# Substitutions at a nanobody interface with 1-phosphofructokinase

The target is a gammaproteobacterial 1-phosphofructokinase, possibly a single domain of the enzyme. Its site is a largely helical surface with adjoining loops, where charged and hydrophobic side chains mix.

Target sequence: MTDLNFSGFEVTPSDWERFVNDSLTWLGQFDMVCVSGSLPSGVSPEAFTDWMTRLRSQCPCIIFDSSRDALVAGLKASPWLVKPNRRELEIWAGRKLPELKDVIEAAHALREQGIAHVVISLGAEGALWVNASGEWIAKPPSVEVVSTVGAGDSMVGGPDLRPADA

Starting nanobody (VHH) sequence: EVQLLESGGGLVQPGGSLRLSCAASGFTVSDYGLSWVRQAPGKGPEWVSGIQAYQGKTYYAASVKGRFTISRDNSKNTLYLQMNSLRAEDTAVYYCARGGYDEDDDDLDPRGQGTLVTVSS

Predicted starting complex, target first:
């Protein structure tokens, strides 16, 4: 099965303006808002960024999980949590991220934009969660602490909370 | 329409310099990670350099670090690659692209048409 090319509903400027006004009125009363999906047809990336920025000023805990042009536009608004996959992160970073260490580095760079939590989808290997406290590998749909004490020598130092660094 | 147009390639002697340009249309260069990728004759593509969206941190492959400089000019919506101290192994067709290069899904990662750089020893 495939959803090959649904450009879907076209949004007029007046439809967008009404949506922005309504959403900012209603969504500010929630502690957390999840924004997902694709950029609506007829909405520029700049208009989407503006909306997300204004929403964030009212609701600081925005979870953002979108792709393509919506992803780029939404990241500029510094959502509280983002959930890109590796490919989407590479698009943002301007480079390939072939190893876990590269993904971790790029995820921390995203945090420098003011994003508190970066969750990277790793497909069958689960997800990488990066925040101010460190980096964690989780099985879907949970986060799991992975010990690095398998080599023996690392247990002489302090604890290492990083996922099994590879 | 997203389009990329590379220019600035040519024939140069070892030790010489070239500056490649990539004029972008259909998107704002600062909104995306951008990269330079090269493909030598008979070889697979090789990522050369990248610049991060927004903050503009720069990254280089080990083979070019210290010799090549990636930059962008947002007022001209253009990406550049300054190539110094050129070597024969730098001979390739150079492409610009959004993000890291990948030929599997070009909806997220368009590539330009390329410009040939030849370094004759």

All structures and binding changes are computational predictions, not laboratory measurements. Each design is made from and compared with the incumbent, the best design so far. Residues are numbered sequentially along each chain, not by an antibody scheme.

## CDR1 and CDR2 around target Ile91 and Trp92

Design 1 makes the substitution G33W in CDR1, where Gly33 forms a backbone-to-backbone hydrogen bond with target Ile91. When it is modeled, the complex is greatly destabilized, and the incumbent stays. No reliable binding arrangement emerges, probably because the closely paired backbones leave no room for an indole ring.

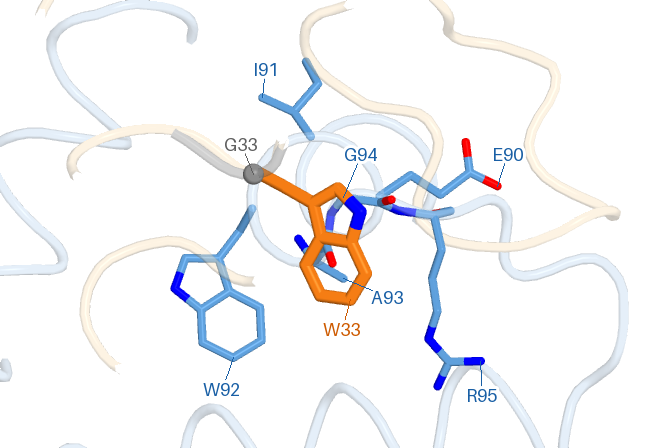
G33W is overlaid on the earlier pose, with the old residue gray, the new one orange and target Glu90 through Arg95 blue. Only one of the repeated predictions is pictured each time, with dashes for its possible hydrogen bonds; the discussion ignores those that don't recur across predictions.

Design 2 carries L34M, at a CDR1 leucine that only grazes target Gly94. Of the incumbent and the variant, neither is predicted to bind better, so leucine remains. Methionine grazes the same residue, suggesting that this side chain contributes little directly. Binder Tyr32 loses a hydrogen bond to target Asp69 at no evident cost.

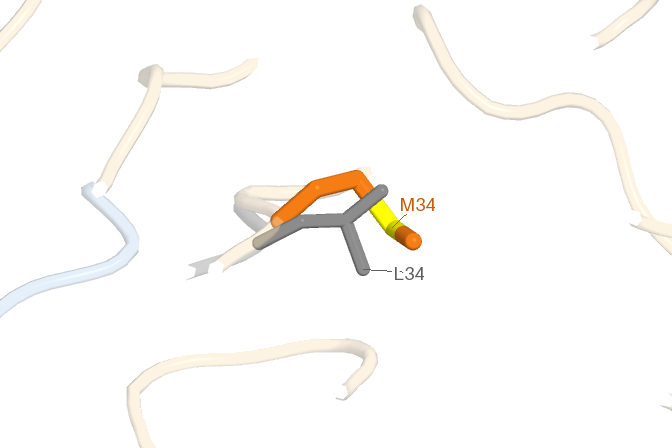
L34M is shown with no target residue near enough to draw.

Design 3 alters CDR2 by Y54H, replacing a tyrosine that rests against target Lys76 and Gln113. The binder's predicted grip tightens, and the variant becomes the incumbent. His54 stays against target Gln113 and hydrogen-bonds to both it and Trp92. The smaller ring, whose nitrogens can donate or accept hydrogen bonds, appears better matched to these partners.

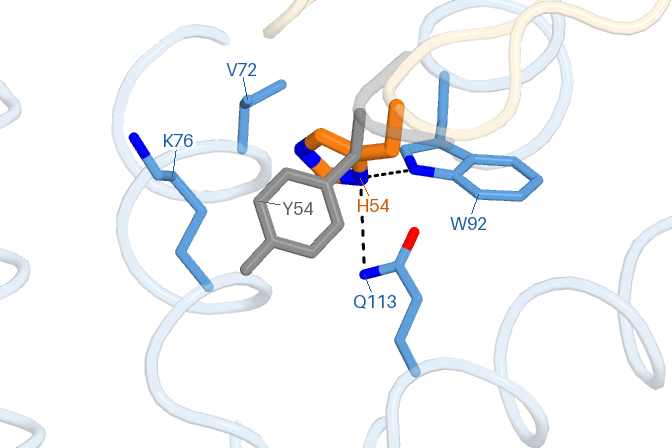
Y54H is shown with target Val72, Lys76, Trp92 and Gln113.

Design 4 introduces A53Y at a CDR2 alanine that lies against target Trp92 and shares a backbone hydrogen bond with it. The predicted interaction weakens sharply, and alanine is kept. The variant cannot be placed with confidence, likely because a large ring would force the paired backbones apart.

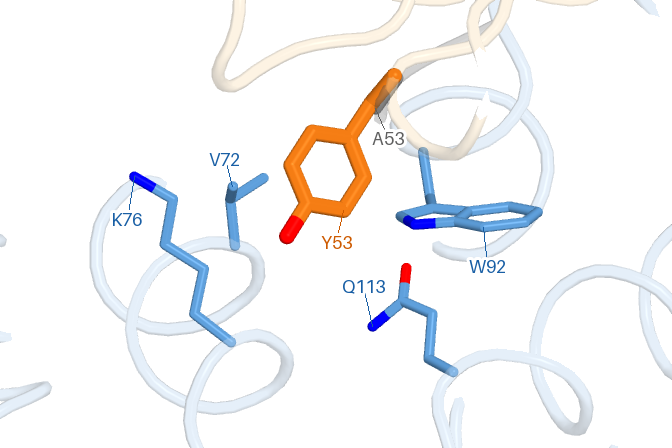
A53Y is shown with target Val72, Lys76, Trp92 and Gln113.

## Contacts with target Arg95 and Lys96

Design 5 makes D102W in CDR3, where the incumbent's aspartate only brushes target Arg87 and Lys96. The modeled complex is stabilized, and the substitution is carried forward. Trp102 lies against target Arg95 and Lys96. Although positively charged, these residues have long hydrocarbon stems, which plausibly gain more from a broad aromatic face than from a loosely placed negative charge.

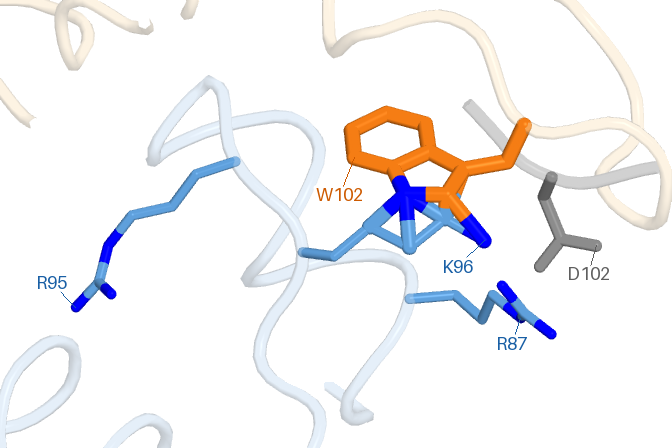
D102W is shown with target Arg87, Arg95 and Lys96.

Design 6 carries D104E, lengthening a CDR3 residue that forms a salt bridge with target Lys96. Neither version is the better predicted binder, and the incumbent stands. Glutamate keeps the bridge, so either length seems able to deliver the charge. A new contact between binder Asp31 and target Val72 brings no clear benefit.

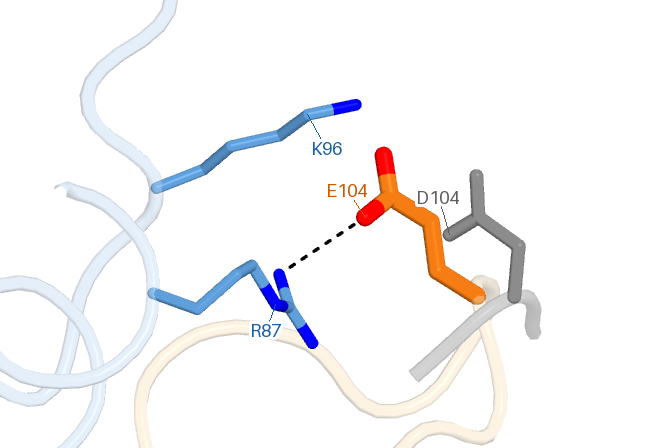
D104E is shown with target Arg87 and Lys96.

Design 7 alters CDR2 by Y59F, removing the hydroxyl from a ring that leans on target Arg95. The computed grip stays about as it was, and tyrosine is retained. Phe59 makes the same contact, suggesting that the ring matters more than the hydroxyl. Binder His54 loses contact with target Leu75 without apparent penalty.

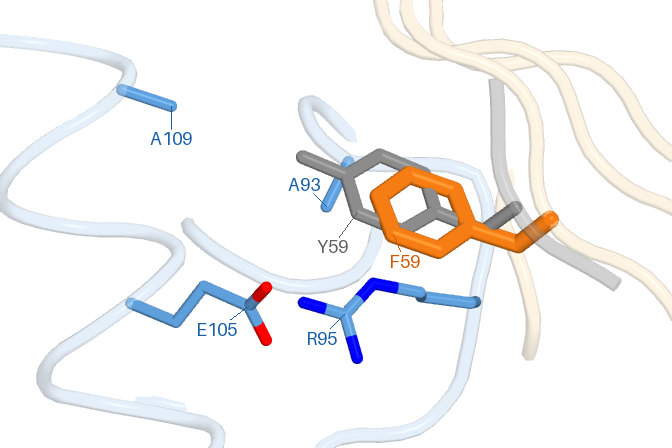
Y59F is shown with target Ala93, Arg95, Glu105 and Ala109.

## The target segment from Glu90 to Lys96

Design 8 introduces A53V, replacing the alanine held against target Trp92 by packing and a backbone hydrogen bond. The predicted interaction weakens greatly, and the incumbent stays. No dependable pose results. Valine is only modestly larger, so the space appears too tight even for a small branched side chain.

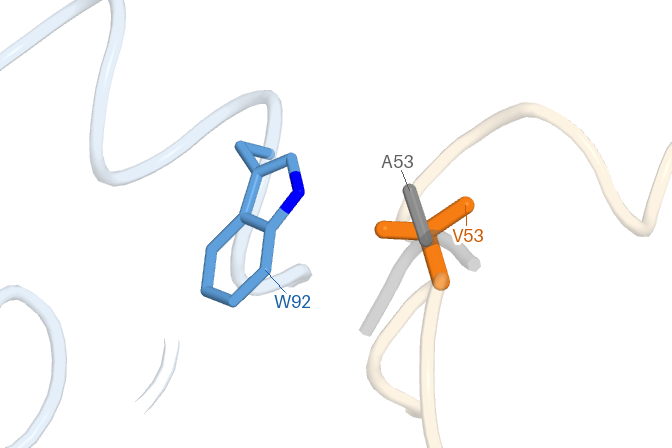
A53V is shown with target Trp92.

Design 9 combines G33K and S35T in CDR1. The incumbent's Gly33 pairs with the backbone of target Ile91 and Trp92, while its Ser35 scarcely reaches target Gly94. When the pair is modeled, the complex is strongly destabilized, and both substitutions are dropped. The binder's placement becomes uncertain. Crowding by lysine would agree with G33W, but the two effects cannot be separated.

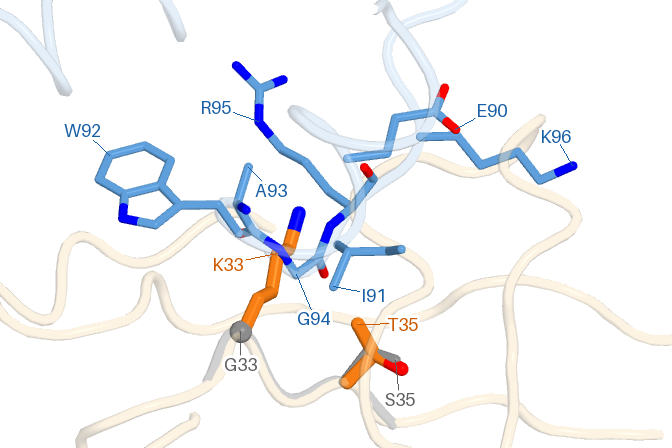
G33K and S35T are overlaid on the earlier pose, with target Glu90 through Lys96.

Design 10 pairs Q52N in CDR2 with G100P in CDR3. Gln52 sits against target Trp92 and Ala93, whereas binder Gly100 has no consistent contact. Of the two designs, the better predicted binder is the variant, which becomes the incumbent. Asn52 keeps the same partners, and Pro100 meets target Glu90, Arg95 and Lys96. Binder Gln55 now also touches target Trp92 and hydrogen-bonds to Gln113 and the Ala109 backbone. Proline may add surface and stiffen CDR3, and the shorter asparagine may let CDR2 settle closer, but neither can be credited alone.

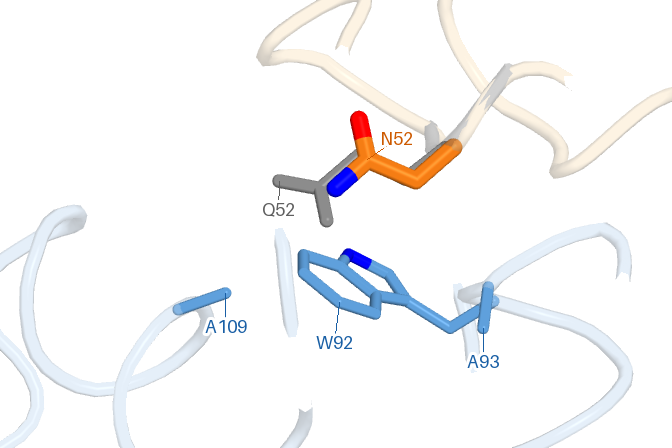
Q52N is shown with target Trp92, Ala93 and Ala109.

Design 11 alters the binder by A53L, where alanine still contacts target Trp92 and bonds to its backbone. The predicted grip loosens severely, and the variant is set aside. As with tyrosine and valine, no convincing complex forms in the model. Added hydrophobic surface apparently cannot make up for excess size.

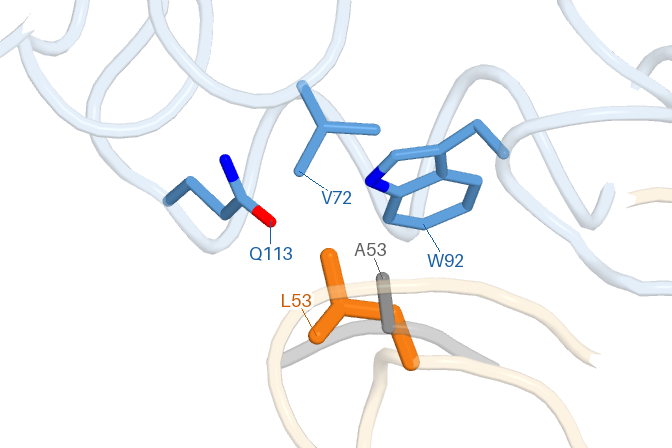
A53L is shown with target Val72, Trp92 and Gln113.

Design 12 introduces G33W into the current incumbent, whose Gly33 bonds to the backbone of target Ile91 and Trp92. The predicted interaction weakens drastically, and glycine stays. Again there is no reliable pose, suggesting that the changes in CDR2 and CDR3 do not relieve the crowding here.

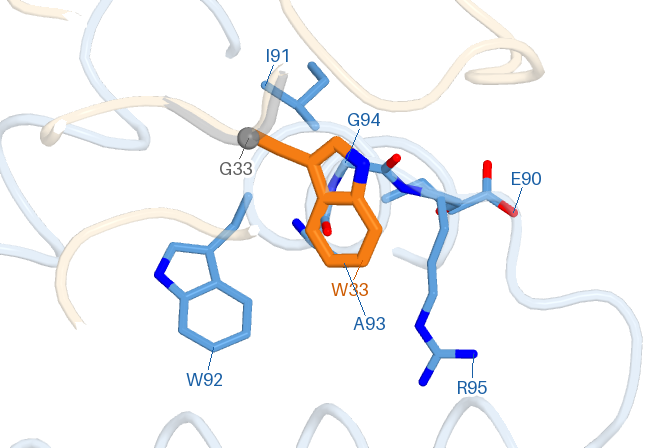
G33W is overlaid on the earlier pose, with target Glu90 through Arg95.

## Aromatic and glycine positions across the CDRs

Design 13 makes W102D and D106F in CDR3. Trp102 now lies among target Arg68, Arg87, Glu90, Ile91 and Lys96 and hydrogen-bonds to Glu90, while binder Asp106 rests on target Arg87 in a salt bridge. The modeled complex is destabilized, and the incumbent is retained. Asp102 forms a salt bridge with target Lys96, Phe106 finds no lasting partner, and binder Pro100 gains contact with target Ile91. Losing tryptophan's packing probably contributes, in line with design 5, although the lost bridge to Arg87 may matter too.

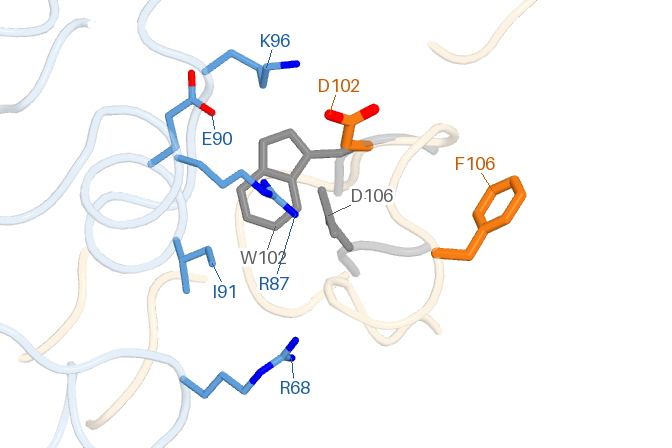
W102D and D106F are shown with target Arg68, Arg87, Glu90, Ile91 and Lys96.

Design 14 carries Y32K, replacing a CDR1 ring that lies on target Val72. Of the two, the incumbent is by far the better predicted binder and is kept. Lys32 only skims target Asp69. Binder Ala53 also loses its packing against target Trp92, and binder His54 its packing and hydrogen bond with target Gln113. The tyrosine may therefore both cover a hydrophobic spot and help seat CDR2, roles that a flexible, charged chain fills poorly.

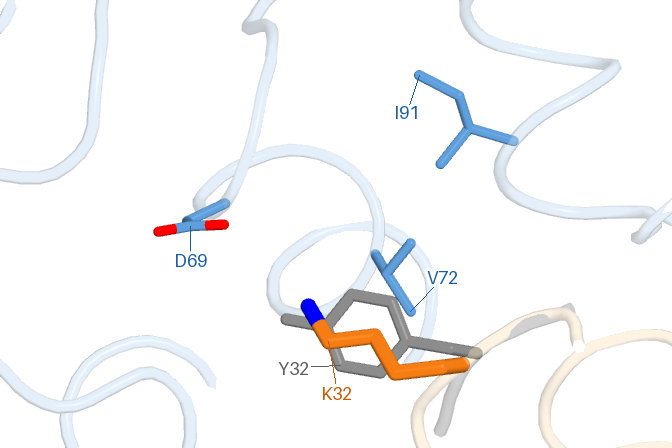
Y32K is shown with target Asp69, Val72 and Ile91.

Design 15 alters CDR2 by G50D, at a glycine in marginal contact with target Gly94. The predicted grip loosens greatly, and the incumbent stands. The variant has no well-defined pose, which so slight a contact does not explain. One possibility is that aspartate puts a charge into a confined space.

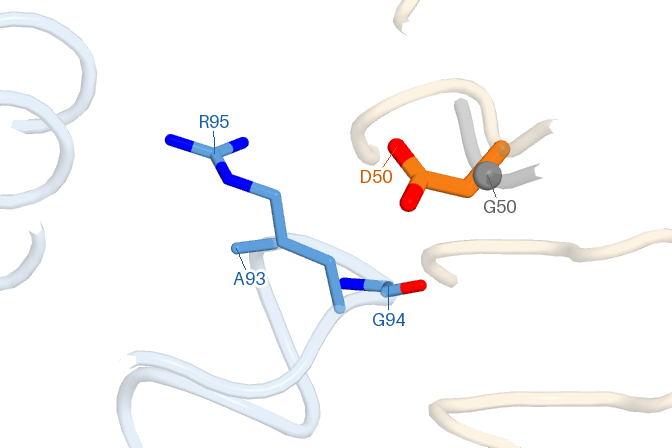
G50D is shown with target Ala93, Gly94 and Arg95.

Design 16 combines G33Y in CDR1 with Y101E in CDR3. Gly33 pairs with the backbone of target Ile91 and Trp92, and binder Tyr101 lightly touches target Lys96. Once both are introduced, the predicted interaction weakens sharply, and neither is kept. The binder cannot be reliably positioned. Crowding at position 33 would fit every variant tried there, though a contribution from Y101E cannot be excluded.

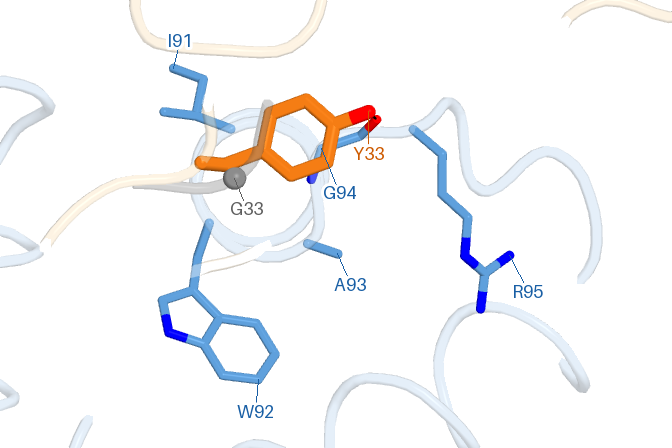
G33Y is shown with target Ile91 through Arg95.

## The interface as a whole

The best design overall is design 10, which carries Q52N, Y54H, G100P and D102W. It is predicted to bind far better than the start, and its interface is modeled with moderate confidence.

Final sequence: EVQLLESGGGLVQPGGSLRLSCAASGFTVSDYGLSWVRQAPGKGPEWVSGINAHQGKTYYAASVKGRFTISRDNSKNTLYLQMNSLRAEDTAVYYCARGPYWEDDDDLDPRGQGTLVTVSS

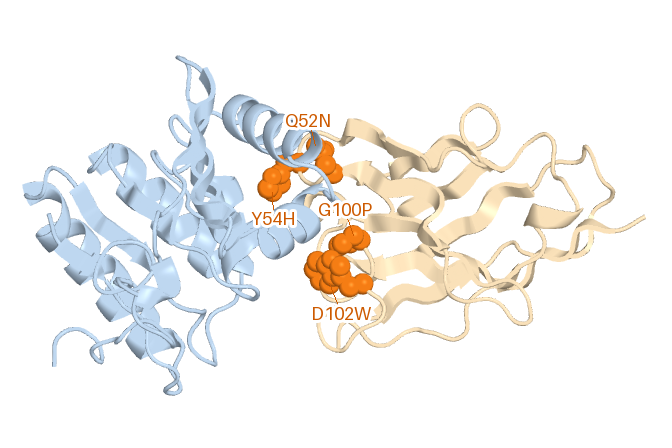
The final complex shows the target in pale blue and the binder in pale orange, with side chains that differ from the start as orange spheres.

The predictions favor a binder whose backbone pairs closely with target Ile91 and Trp92, with glycine at position 33 and alanine at 53. Nearby, they favor tyrosine at 32 over target Val72 and a compact hydrogen-bonding histidine at 54 beside target Trp92 and Gln113. In CDR3 they favor a broad aromatic face at 102, against the target's long charged side chains. Binder Asn52 and Pro100 are supported as a pair, accompanied by hydrogen bonds from Gln55.

Salt bridges complete the modeled interface, joining binder Asp104 and Asp106 to target Arg87, binder Asp31 to target Lys76, and binder Lys57 to target Glu112. Conservative substitutions at binder positions 34, 59 and 104 make little predicted difference. The changes to avoid, by these predictions, are larger side chains at 33 or 53, aspartate at 50, lysine at 32, and the joint loss of Trp102 and Asp106.